The target is coenzyme PQQ synthesis protein D (PqqD) from Actinomycetes: MPDLARLDPAFPPVRPSRHVRATVTDDGAMLLDLRGRGRWYALPASGARWWRHLAAGATADQAAEAVAAHYRIDPTRVRADIQAMVADLLSRGLLEIVGRKRRRWWPW

The starting binder is a nanobody, numbered sequentially along its chain: QGQLVESGGGLVQPGGSLRLSCADAGDIYGGRGMAWYRQAPGKERELVARILTAGFIQYADFVKGRFTISRDNAKSTLYLQMNSLKPEDTAMYYCARAKSLVTDPDTAYYWGQGTRVTVSA

Backbone model:
Amino acid sequence: MPDLARLDPAFPPVRPSRHVRATVTDDGAMLLDLRGRGRWYALPASGARWWRHLAAGATADQAAEAVAAHYRIDPTRVRADIQAMVADLLSRGLLEIVGRKRRRWWPW
Amino acid sequence: QGQLVESGGGLVQPGGSLRLSCADAGDIYGGRGMAWYRQAPGKERELVARILTAGFIQYADFVKGRFTISRDNAKSTLYLQMNSLKPEDTAMYYCARAKSLVTDPDTAYYWGQGTRVTVSA
Repeated sequence: MPDLARLDPAFPPVRPSRHVRATVTDDGAMLLDLRGRGRWYALPASGARWWRHLAAGATADQAAEAVAAHYRIDPTRVRADIQAMVADLLSRGLLEIVGRKRRRWWPW
Repeated sequence: QGQLVESGGGLVQPGGSLRLSCADAGDIYGGRGMAWYRQAPGKERELVARILTAGFIQYADFVKGRFTISRDNAKSTLYLQMNSLKPEDTAMYYCARAKSLVTDPDTAYYWGQGTRVTVSA
């Protein structure tokens, strides 16, 4: 399966990492990374709404559209902010790419 | 986008109060992590208070009980209510907004220009 991050770097097919415990409210979210010593990360209300939609099965695009609709904001602006958030969450291992195959040289 | 506008500074007597405001024109759909920092002459900039999300507020040890950080998301405005002011609180106060929607202890900030607070008898 191709790496959608390379084909559409704005919104790869992502899902919440199974190592993340999320506490989501209308006012924001706290993401606990259960690996290591348990580091916390905070999302604002908009990010929490996005995460809720994603966790319920929406694509990253659909979740971004839901955020834009809720706040009545230009979807293009919302997409740009969410793109940066997704990249950040991926880099921290709080999201993972759906369907990405492991390399056969990977030691584990 | 990058505009943070502080106001509410001024000259006040010890024991007095001031309310600082920070308008964030670029935060229109649910506030990013925001903070107040201060810098006194000859000292490094230090954290005063930080707000991440509703219910996740941190204060520096020296301000606990005297200052209250709050946010009005409808107005995209961050506040710092400062009570029982002391001469030691004299400093330039800066509003800061997290550069990312994801915040953690190492979050980088955009900074405002600052508003001056002077507490003197």

All structures and outcomes described here are computed predictions rather than measurements.

## Trial 1: V102Y

V102, in the binder's CDR3, sits against target residues Y41, L43, D88 and L89. With V102Y, predicted binding goes down, and the starting design remains the baseline, the best design so far. The variant cannot be placed on the target with confidence, so its contacts are unknown, but a site that suits a compact valine may have little room for a ring.

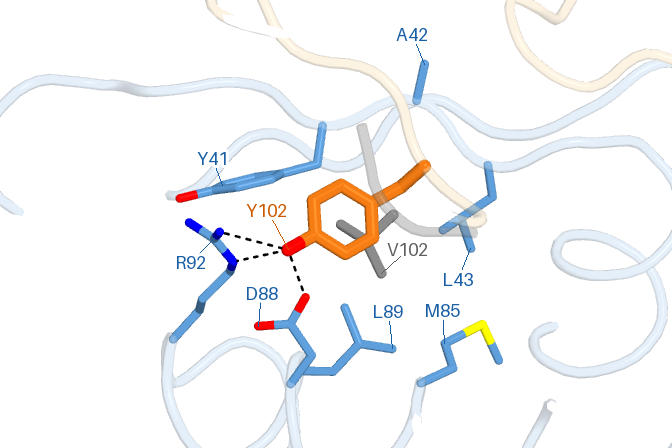
V102Y near target Y41, L43, D88 and L89, with the old side chain in gray, the new one in orange and target residues in blue. The close-ups each come from a single predicted structure, whose polar contacts are dashed; the discussion ignores those that don't recur across predictions.

## Trial 2: F56T

F56T replaces a CDR2 ring that rests on target M30 with a small polar side chain. Set against the baseline, the variant is about equal in predicted binding and is not kept. T56 has no lasting contact, and binder L52 and T53 let go of target A42 and G28, suggesting that these CDR2 contacts contribute little here.

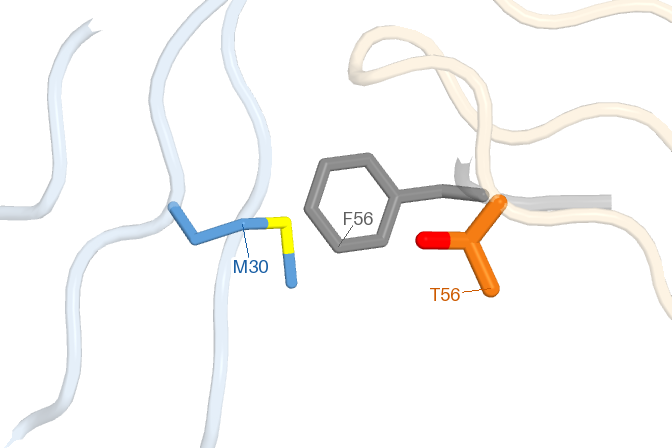
F56T beside target M30.

## Trial 3: T103M

T103 in CDR3 forms a backbone-to-backbone hydrogen bond with target A42. The T103M variant is modelled to engage the target about as strongly as the baseline, which stands. M103 makes the same bond, and the swap is probably tolerated because that bond needs only main-chain atoms.

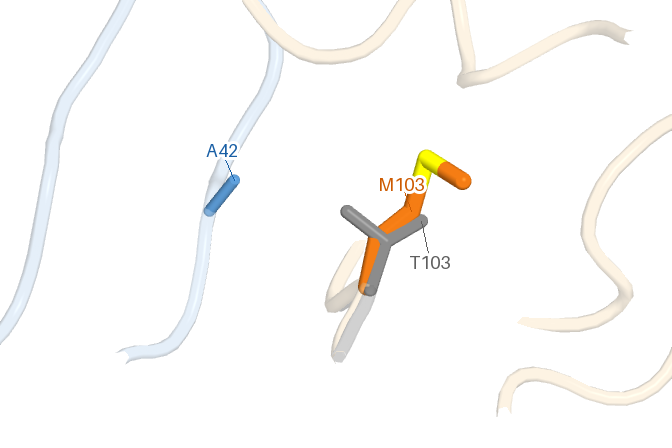
T103M beside target A42.

## Trial 4: P105H

P105 in CDR3 has no consistent partner on the target. The complex with the P105H variant is predicted to be about as tight as the baseline, and the edit is set aside. The histidine only grazes target R39, apparently too lightly to matter.

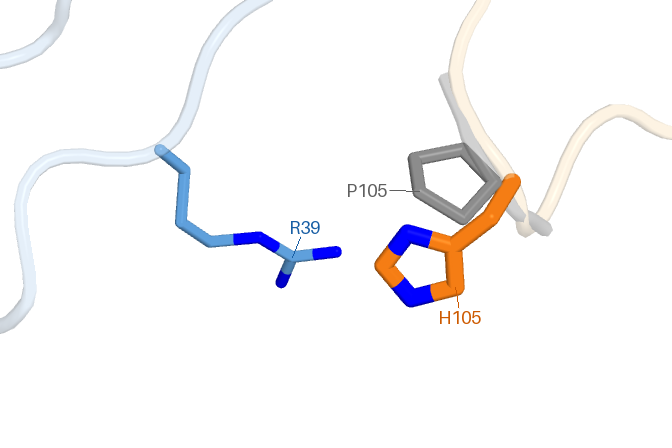
P105H with target R39.

## Trial 5: Y29E

Y29 in CDR1 lies among target S46, Y71, I73, V78 and D81, hydrogen-bonding to D81 and the Y71 backbone. Y29E is expected to lower affinity and is dropped. No reliable pose emerges. A plausible reason is that glutamate removes the ring from a partly hydrophobic pocket while bringing negative charge near target D81.

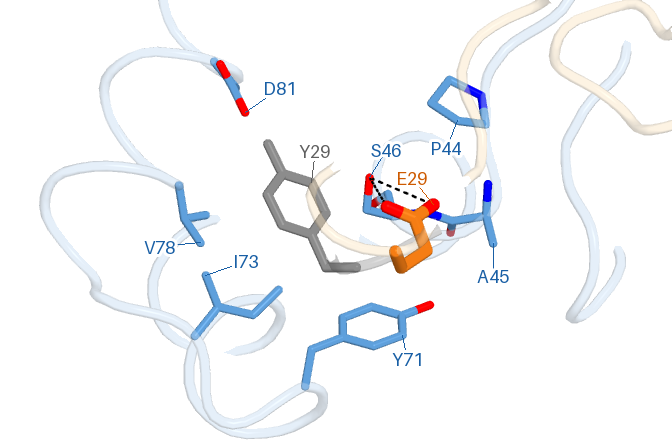
Y29E among target S46, Y71, I73, V78 and D81.

## Trial 6: P105A

P105A removes the ring of the CDR3 proline, which still lacks a steady contact. The variant should bind about as well as the baseline, and it is not carried forward. Alanine finds no partner either, so the loop seems not to depend on proline's rigidity in this design.

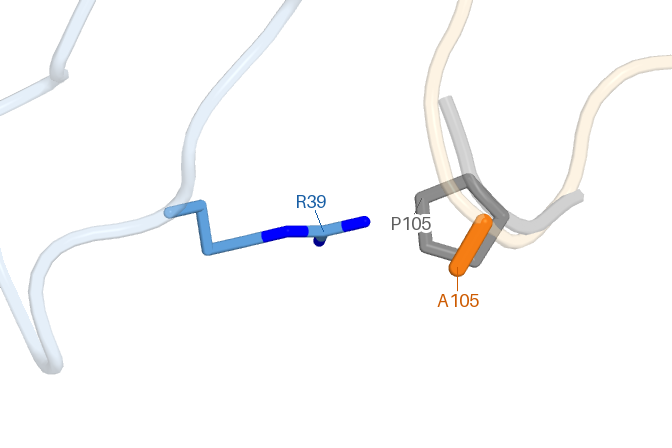
P105A with target R39.

## Trial 7: G31D

G31 in CDR1 only brushes target P44. With G31D, predicted binding goes up, and the variant becomes the baseline. D31 rests against P44 and hydrogen-bonds to the backbone of target A45 and S46 and to the S46 side chain, while binder F56 loses contact with target M30. A45 and S46 begin a helix, where exposed backbone NH groups typically welcome a carboxylate, so the aspartate probably acts as a helix cap.

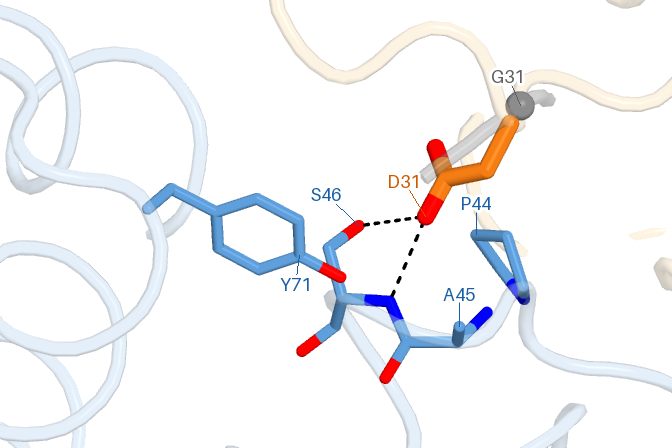
G31D beside target P44, A45 and S46.

## Trial 8: Y29N

Y29N puts a small neutral amide in place of the CDR1 ring that contacts target S46, Y71, I73, V78 and D81. Compared with the baseline, its predicted binding is far inferior, and it is discarded. Its placement on the target is uncertain. Since both glutamate and asparagine lose ground, the missing ring is a likelier common cause than charge.

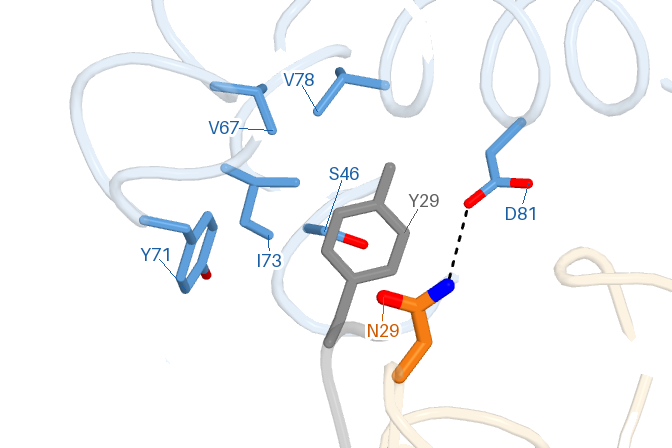
Y29N among target S46, Y71, I73, V78 and D81.

## Trial 9: V102W

V102W brings the largest side chain to the CDR3 site bordered by target Y41, L43, D88 and L89. The variant is modelled to engage the target far less strongly than the baseline, so valine stays. W102 touches L43, M85 and D88 but leaves Y41 and L89, and binder S100 loses its hydrogen bond to D88. New contacts from binder L52 to target W40 and binder D106 to target R39 do not compensate. As with tyrosine, the ring seems too bulky to sit where valine does.

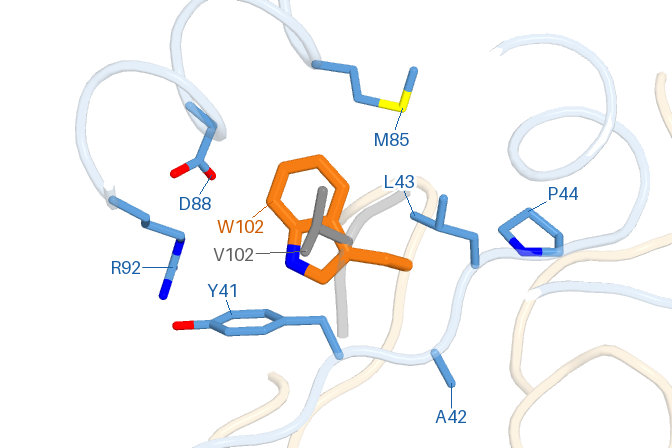
V102W near target Y41, L43, M85 and D88.

## Trial 10: I28L

I28 in CDR1 leans on target I73 and R77. The complex with the I28L variant is predicted to be tighter, and the edit joins G31D in the baseline. L28 lies against target R77 and D81. Moving the branch point one carbon outward may fit this helix face better, though the contacts alone do not explain the gain.

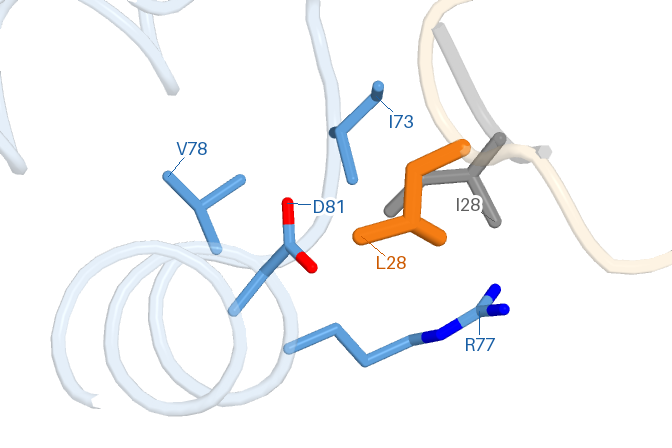
I28L beside target I73, R77, V78 and D81.

## Trial 11: Y29F and P105E

In this baseline, binder Y29 touches target S46, Y71 and I73 and hydrogen-bonds to D81, while binder P105 now rests on target W40. Together, Y29F and P105E are expected to lower affinity, and the pair is dropped. F29 gives up the hydrogen bond but adds target V67 and V78, E105 loses W40, and binder T53 gains target A42. Losing the W40 contact may be the cost, but the trial does not separate the edits.

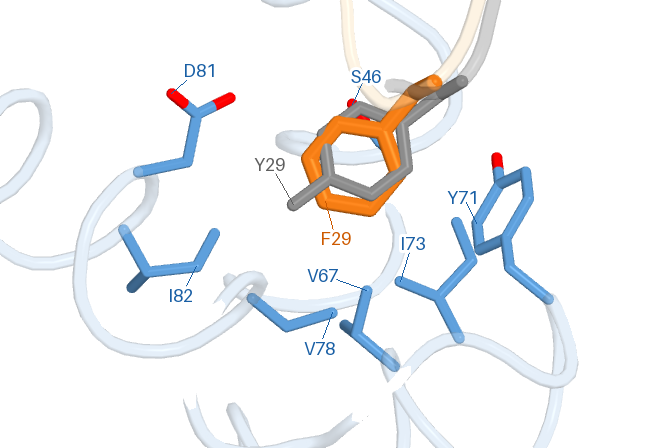
Y29F among target S46, V67, Y71, I73, V78 and D81.

## Trial 12: D104K

D104 in CDR3 forms salt bridges with target R39 and R92 and lies against Y41. The D104K variant should bind far less tightly than the baseline, which is retained. Lysine still reaches Y41, but the salt bridges are gone and its positive charge sits close to R92. Turning attraction into repulsion probably explains the large loss.

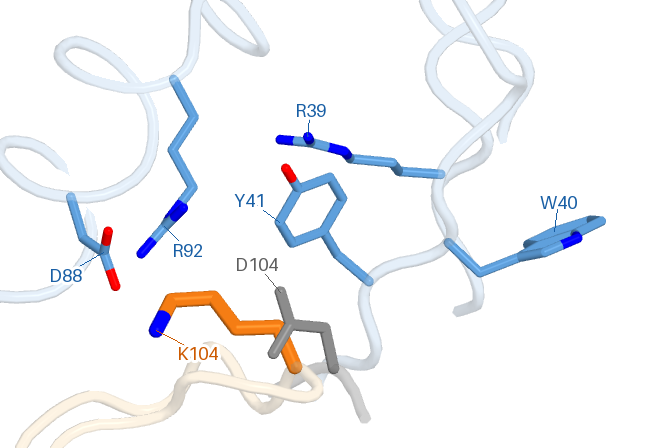
D104K near target R39, Y41 and R92.

## Trial 13: T53Y

T53 in CDR2 makes only glancing contact with target D27, G28, A42, L43 and P44. With T53Y, predicted binding goes down, and threonine stays. The tyrosine presses against target D27, G28, M30, A42 and P44. This fuller contact does not account for the loss, although crowding is one possibility.

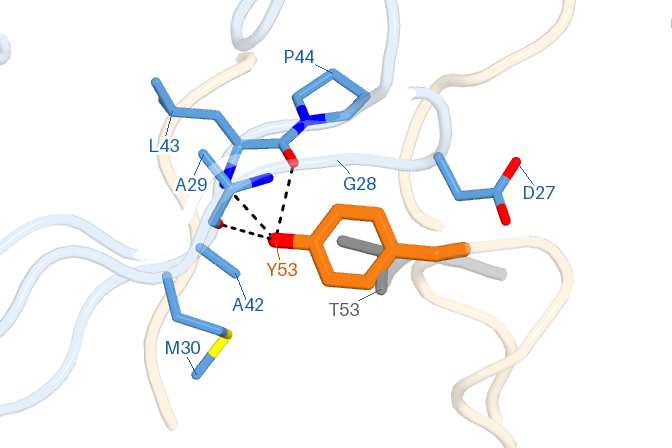
T53Y among target D27, G28, M30, A42 and P44.

## Trial 14: R32T

R32 in CDR1 forms a salt bridge with target D81. Set against the baseline, the R32T variant is far inferior in computed binding and is not kept. T32 holds no stable contact, and binder A54 parts from target D27. Threonine is short and uncharged, so the missing salt bridge is the likely cause.

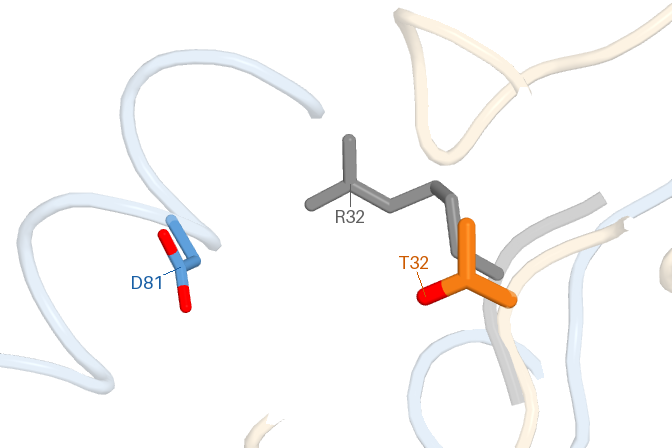
R32T beside target D81.

## Trial 15: L28Y

L28Y places an aromatic ring where the CDR1 leucine meets target R77 and D81. The variant is predicted to engage the target far less strongly than the baseline, so leucine remains. Y28 touches target I73 and R77 but not D81, while binder Y29 gains target V78. These modest shifts hardly explain so large a drop; the surface may suit leucine's shape better than a long, flat ring.

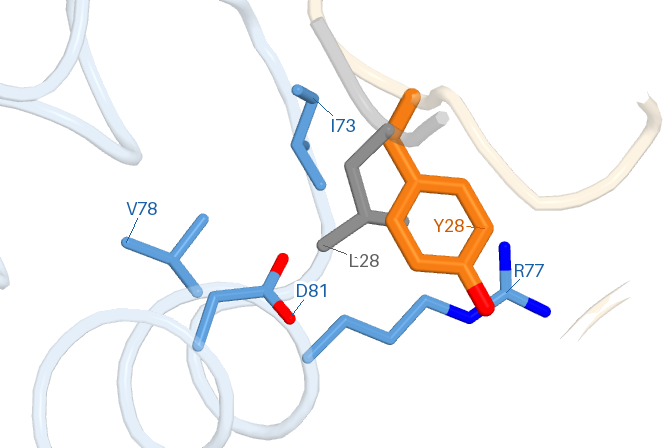
L28Y beside target I73, R77, V78 and D81.

## Trial 16: Y29F and G55S

Y29F removes the hydroxyl that bonds to target D81, and G55S adds a side chain at a CDR2 position with no regular target contact. The resulting complex is predicted to be tighter than the baseline, and both edits are carried forward. F29 again adds target V67 and V78 to the ring's contacts, while S55 just skims target D27. The gain could come from hydrophobic fit, from serine's effect on its loop, or both. Y29F appears on the same baseline in trial 11 with the opposite outcome, so the accompanying edit matters.

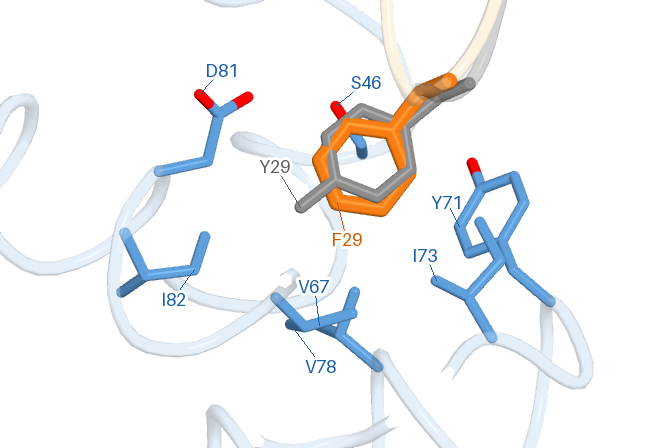
Y29F with target V67, Y71, I73, V78 and D81.

## Trial 17: T103W

Binder T103 now hydrogen-bonds to the backbone of target A42 through both its main chain and its hydroxyl. T103W is expected to leave affinity about the same, and the baseline stands. W103 keeps the main-chain bond and lies against target W40 and A42, while binder V102 gains target R92. The added contact may offset the lost hydroxyl bond, and as with methionine, the backbone pairing seems to matter more than the side chain.

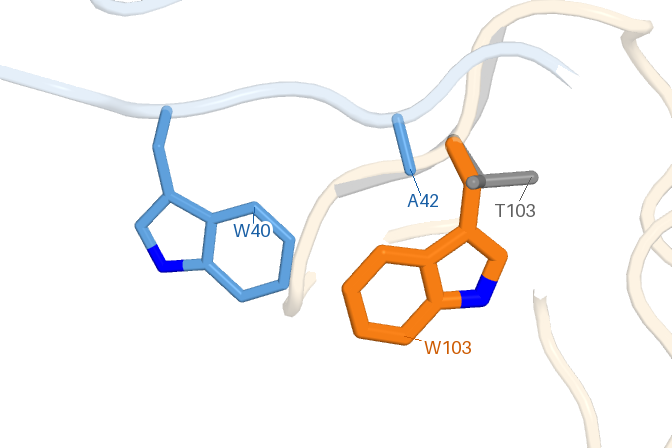
T103W beside target W40 and A42.

## Trial 18: L101W

L101 in CDR3 nestles against target P44 and M85. The L101W variant should bind less tightly than the baseline and is not adopted. W101 keeps those partners, reaches target S46, G47 and I82, and hydrogen-bonds to S46, while binder V102 gains target R92. However, binder L52, F56 and P105 all lose target W40, suggesting that the large ring shifts the binder away from that part of the site.

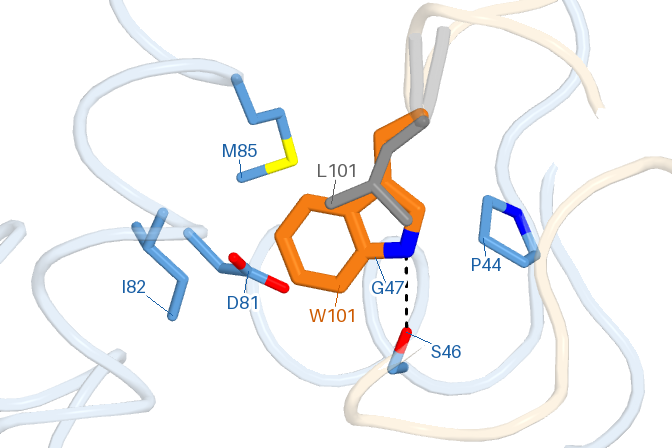
L101W among target P44, S46, G47, I82 and M85.

## The final design

The best design overall comes from trial 16 and carries I28L, Y29F, G31D and G55S. Its interface is modelled with confidence, and its predicted binding is far better than that of the starting design.

Its sequence is: QGQLVESGGGLVQPGGSLRLSCADAGDLFGDRGMAWYRQAPGKERELVARILTASFIQYADFVKGRFTISRDNAKSTLYLQMNSLKPEDTAMYYCARAKSLVTDPDTAYYWGQGTRVTVSA

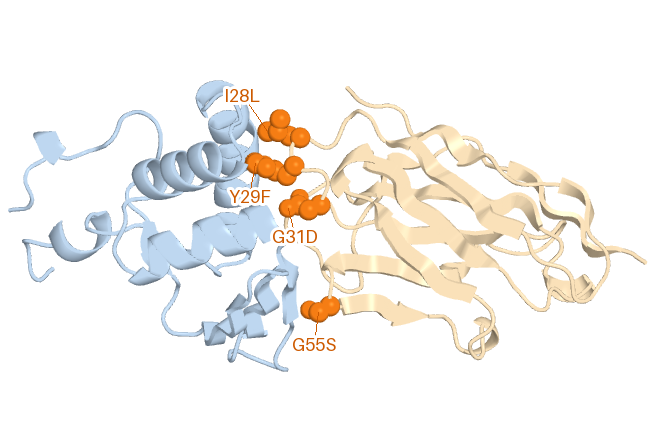
The whole final complex, with the target in pale blue, the binder in pale orange and the side chains that differ from the start as orange spheres.

## What this target wants

In the binder's CDR1, the predictions favor leucine at 28 over isoleucine or tyrosine, and an aromatic ring at 29 against target Y71, I73 and V78. They also favor aspartate at 31 to meet the start of the target helix at A45 and S46, and arginine at 32 to pair with target D81.

In CDR3, they favor moderately sized aliphatic side chains: leucine at 101 against target P44 and M85, and valine at 102 against target Y41, L43 and L89. Position 103 pairs its backbone with target A42 and accepts varied side chains, while an aspartate at 104 complements target R39 and R92.

Binder positions 56 and 105 tolerate the substitutions tried in the starting design, though both touch target W40 in the final one and may be less free there. Serine at 55 is supported only together with F29.

The predictions argue against large rings at binder positions 28, 53, 101 and 102, against smaller polar replacements for the ring at 29, and against removing the charge at 32 or reversing it at 104. They favor matched shape and charge over simply touching more of the target.